# Tuning a minibinder against the ferric uptake regulation protein

The most distinctive residue of this site was a tyrosine, flanked on its helix by a glutamate one turn before and a lysine one turn after. It belonged to the target, the ferric uptake regulation protein from Bacillota.

Target sequence: MNTTLEKLKERIKDKKYKLTTQRQTILQAFIDAEEKHLCAEDVYVLVKAVAPDIGLATIYRTLDLFTELDLLKRLDFGDGRNRYELNDEEFAHFHHHLICVKCGCVKEFEDDMLETLESIIAKKLNFKTIDHQLKVYGYCGDCQEKMKAEEAAAQKGE

Starting minibinder, 64 residues: PPLSVAEQSELQHEMLRNNPELREAFRAFLRENPDDGDDGGDLAEDVPIFEIFLPEYLARKRRQ

The two are predicted to dock like this:
């Protein structure tokens, strides 16, 4: 169950860095979190419950270090906030992102359909794909419900 | 009256959460002022470093 954590610990040691208590706490937050795409402020909230002495400066420096070591992947979804996710070398699928333009939440999906697209690209365009990313912008379910309620209220208030 | 460490940390969190320009500036400040303590220990002095950063940031903004 902790295979990802053990691989990440080994990578830190290979780069001659210590796995300090603070670094391990921040790394564990990414492993335990339900949300896989955390900004520094999300990490602060998660970490504060177990290590109240860790502040944002430490978190920013640690996230930068972990990105430099390829333990995390830094993501830019166009909203001005860097988000981070674990860089899992064992995944056979790319994770794709659905971005809500109203609340900023990010959901992942995994779908083999893009493998078919890669085959088409290789055959038709003579292009060897080594990576791809799919970002889809729209409205999450919660925001859709809010928008329906607001629209209904505005129509009644005429 | 001085704020506790916890109160200061929460205020800093609120300020950074709500201000993308401030966040970018603070991250740049941290890169320009690396911690010369290598991997030695736990907790850096998070609260004091923001207190050094913020007046410098505000002074620079006033000159622009």
């Amino acid at each position: 169950m902790n295979t990802t954590l053990e691989k990440l610990k080994e990578r830190i040691k290979d780069k001659k860095y210590k796995l300090t208590t603070q670094r391990q706490t921040i790394l564990q937050a990414f492993i335990d979190a339900e949300e896989k795409h955390l900004c520094a402020e999300d990490v602060y909230v998660l970490v504060k419950a177990v290590a109240p002495d860790i502040g944002l400066a430490t978190i920013y420096r640690t996230l930068d270090l972990f990105t430099e070591l390829d333990l995390l992947k830094r993501l830019d979804f166009g909203d001005g906030r860097n988000r981070y996710e674990l860089n899992d070398e064992e995944f056979a699928h790319f994770h794709h992102h659905l971005i809500c333009v109203k609340c900023g939440c990010v959901k992942e999906f995994e779908d083999d359909m893009l493998e078919t697209l890669e085959s088409i690209i290789a055959k038709k365009l003579n292009f060897k794909t080594i990576d791809h990313q799919l970002k889809v912008y729209g409205y999450c379910g919660d925001c859709q419900e809010k928008m329906k309620a607001e629209e209904a209220a505005a129509q009644k208030g005429e | 009256p001085p704020l506790s460490v916890a109160e200061q940390s929460e205020l800093q969190h609120e300020m950074l959460r709500n201000n993308p320009e401030l966040r970018e500036a603070f991250r740049a400040f941290l890169r320009e002022n690396p911690d010369d303590g290598d991997d030695g220990g736990d907790l850096a002095e998070d609260v004091p470093i923001f207190e050094i950063f913020l007046p410098e940031y505000l002074a620079r903004k006033r000159r622009q």

Every structure and effect described here was computed, not measured. Each trial made one or more substitutions in the template, meaning the best design up to that point.

## The binder's helices and the long loop

Trial 1 made S9D in helix 1, and computationally the variant bound comparably to the template. A small hydroxyl group gave way to a carboxylate, but neither design could be placed reliably on the target, so Ser9 stayed.

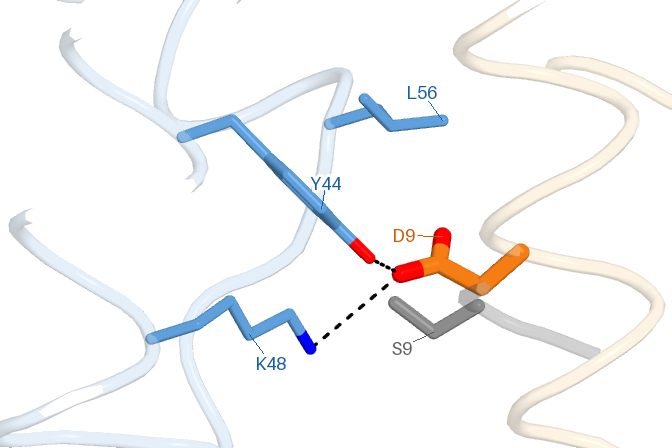
S9D near target Tyr44, Lys48 and Leu56, with the old side chain gray, the new one orange and target residues blue. These views use one predicted model apiece and draw its polar contacts as dashes; a bond that most other predictions lack is treated as absent in the text.

In trial 2, the I49L substitution in helix 3 seemed to hurt predicted binding. Leucine is as large and hydrophobic as isoleucine but branches farther from the backbone. Shape may have mattered, though there was no dependable pose to check this against.

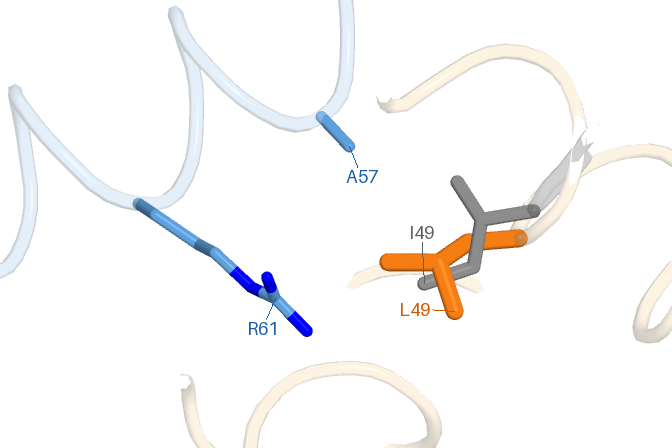
I49L beside target Ala57 and Arg61.

For R17H/D46L in trial 3, the predicted change in binding was a decrease. The pair removed a positive charge from helix 1 and a negative one from helix 3. With the docking still uncertain, neither could be singled out.

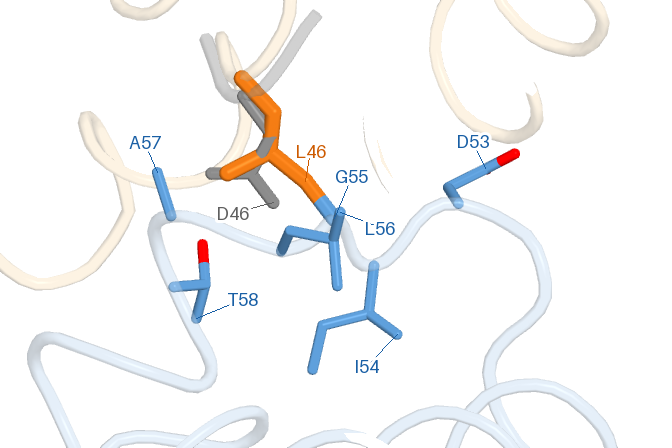
D46L with the target stretch from Asp53 to Thr58.

Variant L16Y, in trial 4, behaved as a compromised binder in the prediction. It put a larger, partly polar ring on helix 1, but no trustworthy contacts were available to explain the loss.

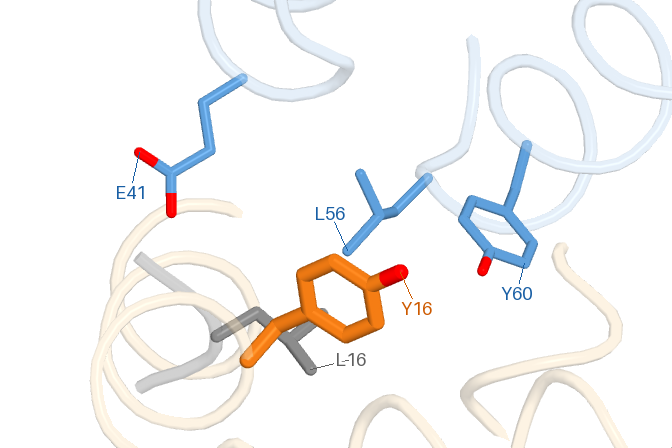
L16Y near target Glu41, Leu56 and Tyr60.

With L30F in trial 5, the modelled interaction was undermined. This helix 2 position stayed hydrophobic, so the ring's bulk or shape was a possible cause, although the binder's placement remained unresolved.

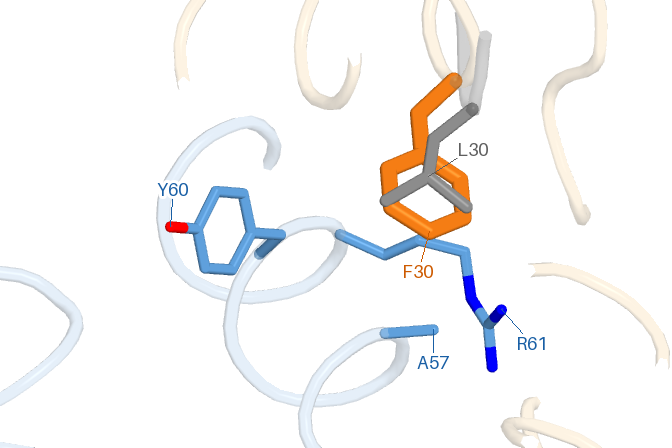
L30F beside target Ala57, Tyr60 and Arg61.

The binder carrying D35N/D46P, in trial 6, was computed to bind about as well as the template. It neutralized an acid in the long loop between helices 2 and 3 and put proline in helix 3. No clear pose emerged, and the starting design remained the template.

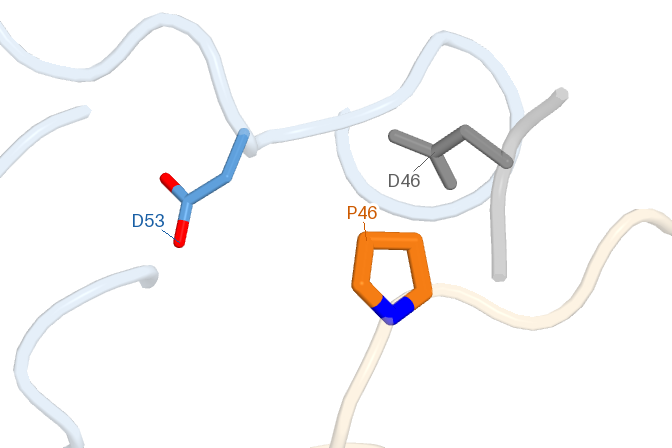
D46P near target Asp53, with the old binder laid onto the new pose.

## Around target Tyr44 and Arg61

In trial 7, E10D/D35M seemed to help predicted binding. Where the template had lacked a reliable pose, Asp10 in helix 1 now hydrogen-bonded to target Tyr44 and formed a salt bridge with target Lys48. In the long loop, Met35 rested against target Arg61, whose hydrocarbon stem can accommodate a flexible nonpolar neighbour. Either substitution or both could have been responsible, and both were carried forward.

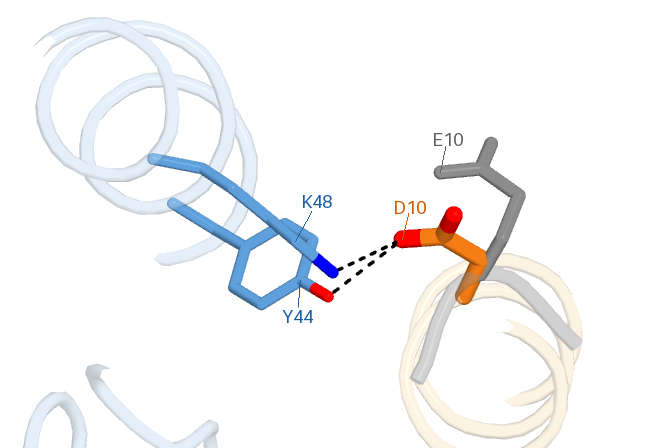
E10D with target Tyr44 and Lys48.

For N19D in trial 8, the predicted change in binding was a large increase. The contacts did not explain it. Neither residue at this loop position after helix 1 held a lasting contact with the target, while binder Glu24 lost its hydrogen bond to target Asn82 and binder Leu30 came off target Arg61. Aspartate often stabilizes the start of a helix, so it may have steadied helix 2. Asp19 joined the template.

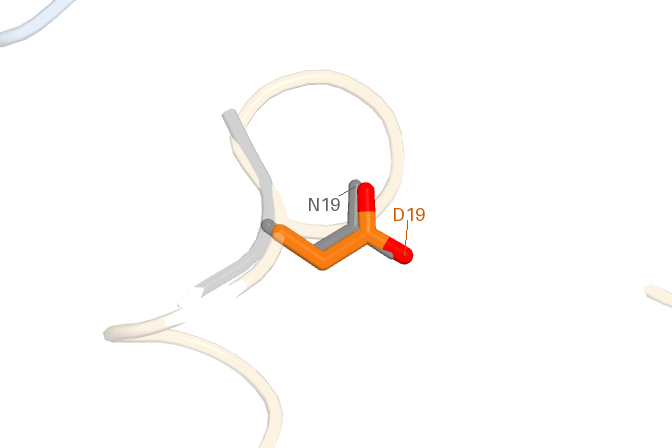
N19D, with no target residue close enough to be drawn.

Variant H13R, in trial 9, behaved as a severely compromised binder in the prediction. His13 in helix 1 had nestled against target Glu41, Tyr44 and Leu56 and hydrogen-bonded to the Glu41 backbone. With arginine, the binder could no longer be placed with confidence. A compact ring probably combined packing and hydrogen bonding in a way that the long, charged chain could not.

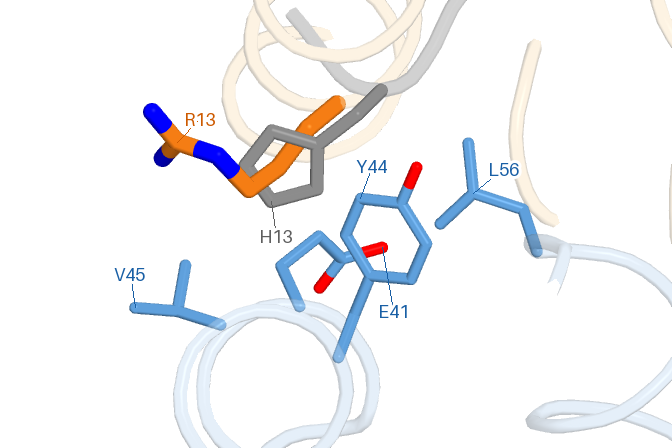
H13R among target Glu41, Tyr44, Val45 and Leu56.

With P34A in trial 10, the modelled interaction was badly undermined. Pro34 had only grazed target Arg61, yet alanine left the complex without a dependable pose. Proline restricts the backbone, so its likely contribution was to shape the long loop.

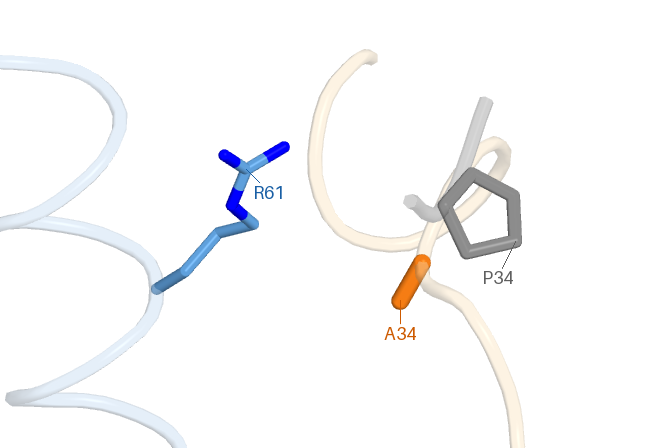
P34A beside target Arg61.

Trial 11 tried R17H alone, and computationally it bound less well than the template. Like Arg17, the histidine on helix 1 lay against target Glu41, and it added a hydrogen bond to target Arg81. Losing a positive charge beside the glutamate may have outweighed that bond, which would also fit trial 3.

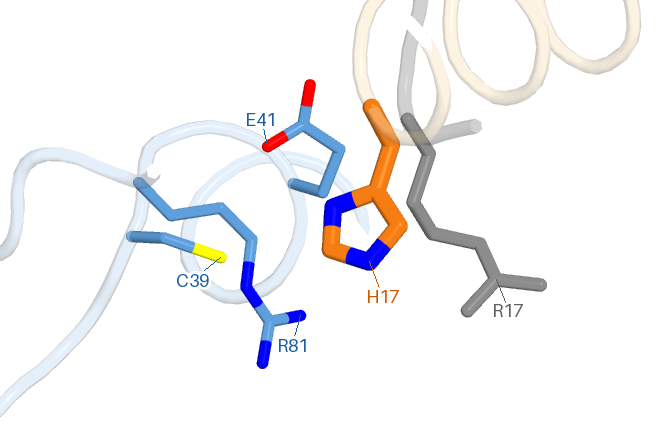
R17H with target Cys39, Glu41 and Arg81.

## The long loop and the end of helix 2

In trial 12, the D42T substitution seemed to improve predicted binding. Both loop residues sat against target Asp53, so neutral threonine plausibly relieved repulsion between two acids. Elsewhere, binder Leu16 and Arg23 gained packing against target Glu41, and binder Glu24 recovered its bond to target Asn82. Binder Asp46 lost a hydrogen bond to the backbone of target Gly55. Thr42 was carried forward.

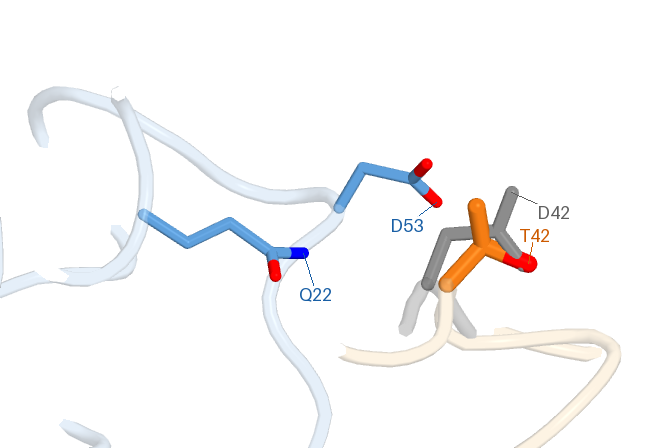
D42T near target Gln22 and Asp53.

For M35R in trial 13, the predicted change in binding was essentially nil. Arginine preserved the loop's packing against target Arg61 while bringing two positive charges close together. The position apparently accepted either long side chain, and Met35 stayed.

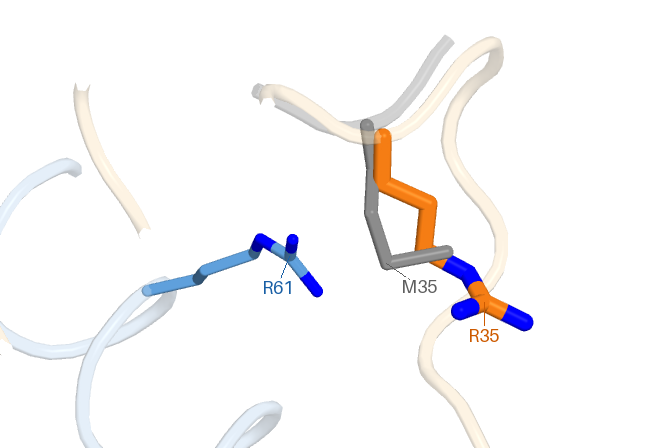
M35R beside target Arg61.

Variant R31K, in trial 14, behaved as the template's equal in the prediction. Arg31 in helix 2 had formed a salt bridge with target Glu68, whereas lysine found no consistent partner. That bridge seemed dispensable, as surface ion pairs often are, but the template kept arginine.

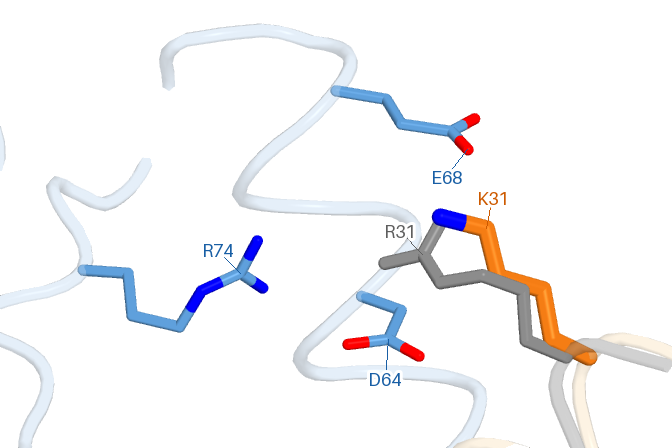
R31K with target Asp64, Glu68 and Arg74.

## Helix 1 beside target Tyr44 and Leu56

With S9D, tried again in trial 15, the modelled interaction was weakened. Asp9 kept serine's hydrogen bond to target Tyr44 and added packing on that ring, a salt bridge with target Lys48 and a bond to the backbone of target Leu56. Binder Arg23 also gained a salt bridge with target Glu41.

However, binder Asp10 lost its own bridge to Lys48, and binder Leu16 came away from Glu41. The adjacent aspartates may have competed for one lysine, a cost that need not have appeared in the poorly docked design of trial 1.

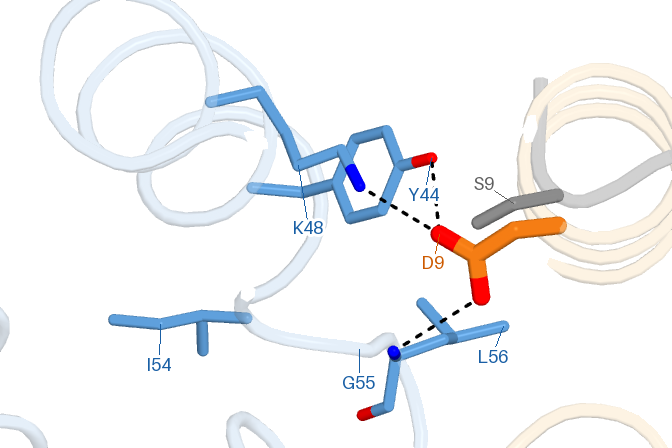
S9D with target Tyr44, Lys48 and Ile54 to Leu56.

The binder carrying Q12Y, in trial 16, was computed to bind far less well than the template. Both residues at this helix 1 position merely brushed target Leu56, so the direct contacts offered no explanation. Binder Leu16 and Arg23 lost their packing against target Glu41, while binder Arg17 and Arg23 picked up target Arg81 and binder Asp46 bonded to the backbone of target Leu56. The bulky ring may have shifted how the helices sat.

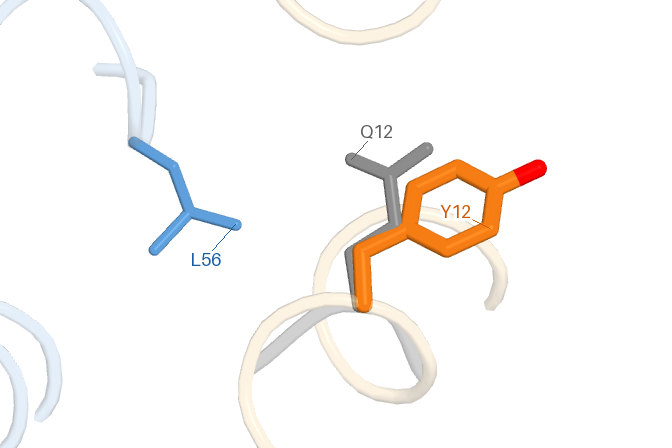
Q12Y beside target Leu56.

## The approach to helix 3

In trial 17, G40E/G41P seemed to help predicted binding. Gly40 in the long loop had only skimmed target Gln22 and Thr58. Glu40 packed against target Thr20 and Gln22 and hydrogen-bonded to Thr20 and the backbones of Thr21 and Gln22. These target residues lay at the start of a helix, where exposed amide groups suit a carboxylate.

Binder Pro41 kept glycine's backbone bond to target Gln22, lost the one to target Thr58, and may have stiffened the loop. Elsewhere, binder Asp10 gained a backbone bond to target Tyr44, and binder Arg17 and Arg23 engaged target Arg81. Binder Arg23 and Thr42 stopped packing against target Glu41 and Asp53, respectively. Both substitutions were kept, with their separate contributions unknown.

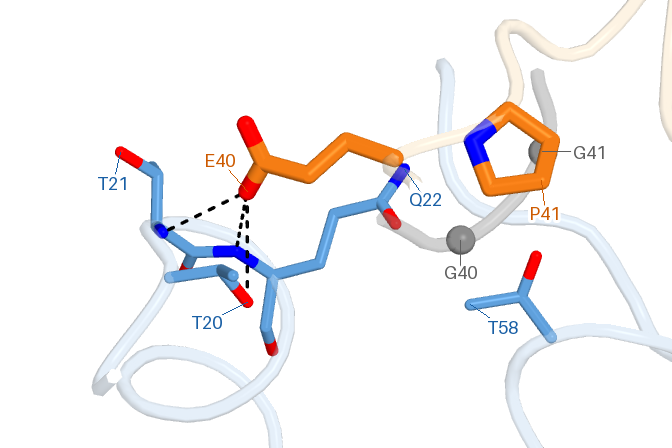
G40E/G41P with target Thr20, Thr21, Gln22 and Thr58.

For F26L/L43G in trial 18, the predicted change in binding was a large decrease. Phe26 in helix 2 had covered target Ala57 and Tyr60, but leucine reached only Tyr60. In helix 3, glycine kept Leu43's backbone-to-backbone bond with target Asp53 but lost the packing and the other hydrogen bond to that residue. Binder Ser9 also traded its hydrogen bond to target Tyr44 for packing. Less nonpolar contact and a looser helix were both plausible causes, and the trial could not separate them.

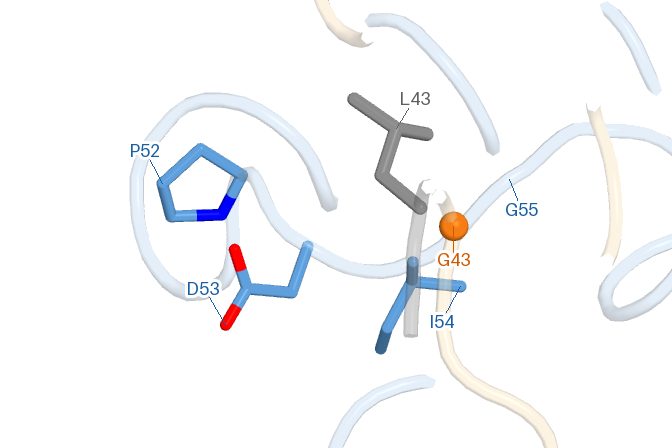
L43G with target Pro52, Asp53, Ile54 and Gly55.

## The whole interface

The best design came from trial 17 and carried E10D/N19D/D35M/G40E/G41P/D42T. It had a confidently modelled interface and was predicted to bind far better than the start.

Final sequence: PPLSVAEQSDLQHEMLRNDPELREAFRAFLRENPMDGDDEPTLAEDVPIFEIFLPEYLARKRRQ

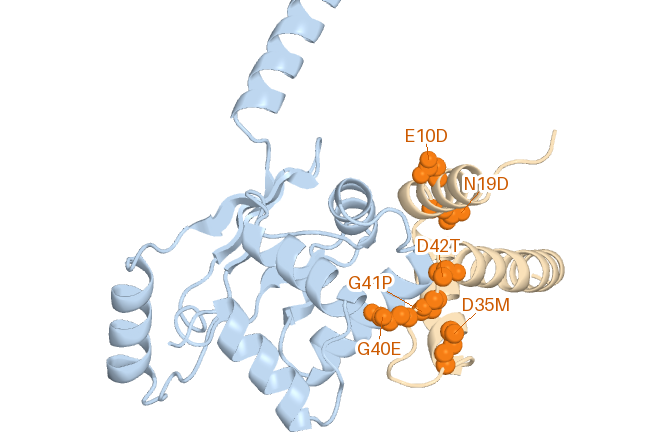
The final complex, with the target pale blue, the binder pale orange and side chains that differ from the start as orange spheres.

On helix 1, the predictions favored histidine at position 13 against target Glu41, Tyr44 and Leu56, supported by Leu16 and a positive Arg17. An acid at position 10, with neutral Ser9 beside it, served target Tyr44 and Lys48. Binder Phe26, Leu30 and Ile49 supplied nonpolar packing around target Ala57, while binder Asp46 bonded to the target backbone from Leu56 to Thr58.

In the loops, the predictions favored Asp19 and Pro34, probably for the binder's own shape, and neutral threonine at position 42 near target Asp53. They also favored designs with a long side chain at position 35 against target Arg61, and with Glu40 and Pro41 by target Thr20 to Gln22, although those gains came from paired substitutions.

The changes to avoid, by the same predictions, were bulky aromatics at binder positions 12, 16 and 30, arginine at 13, histidine at 17, alanine at 34, leucine at 49, a second acid at 9, and shrinking Phe26 and Leu43 together.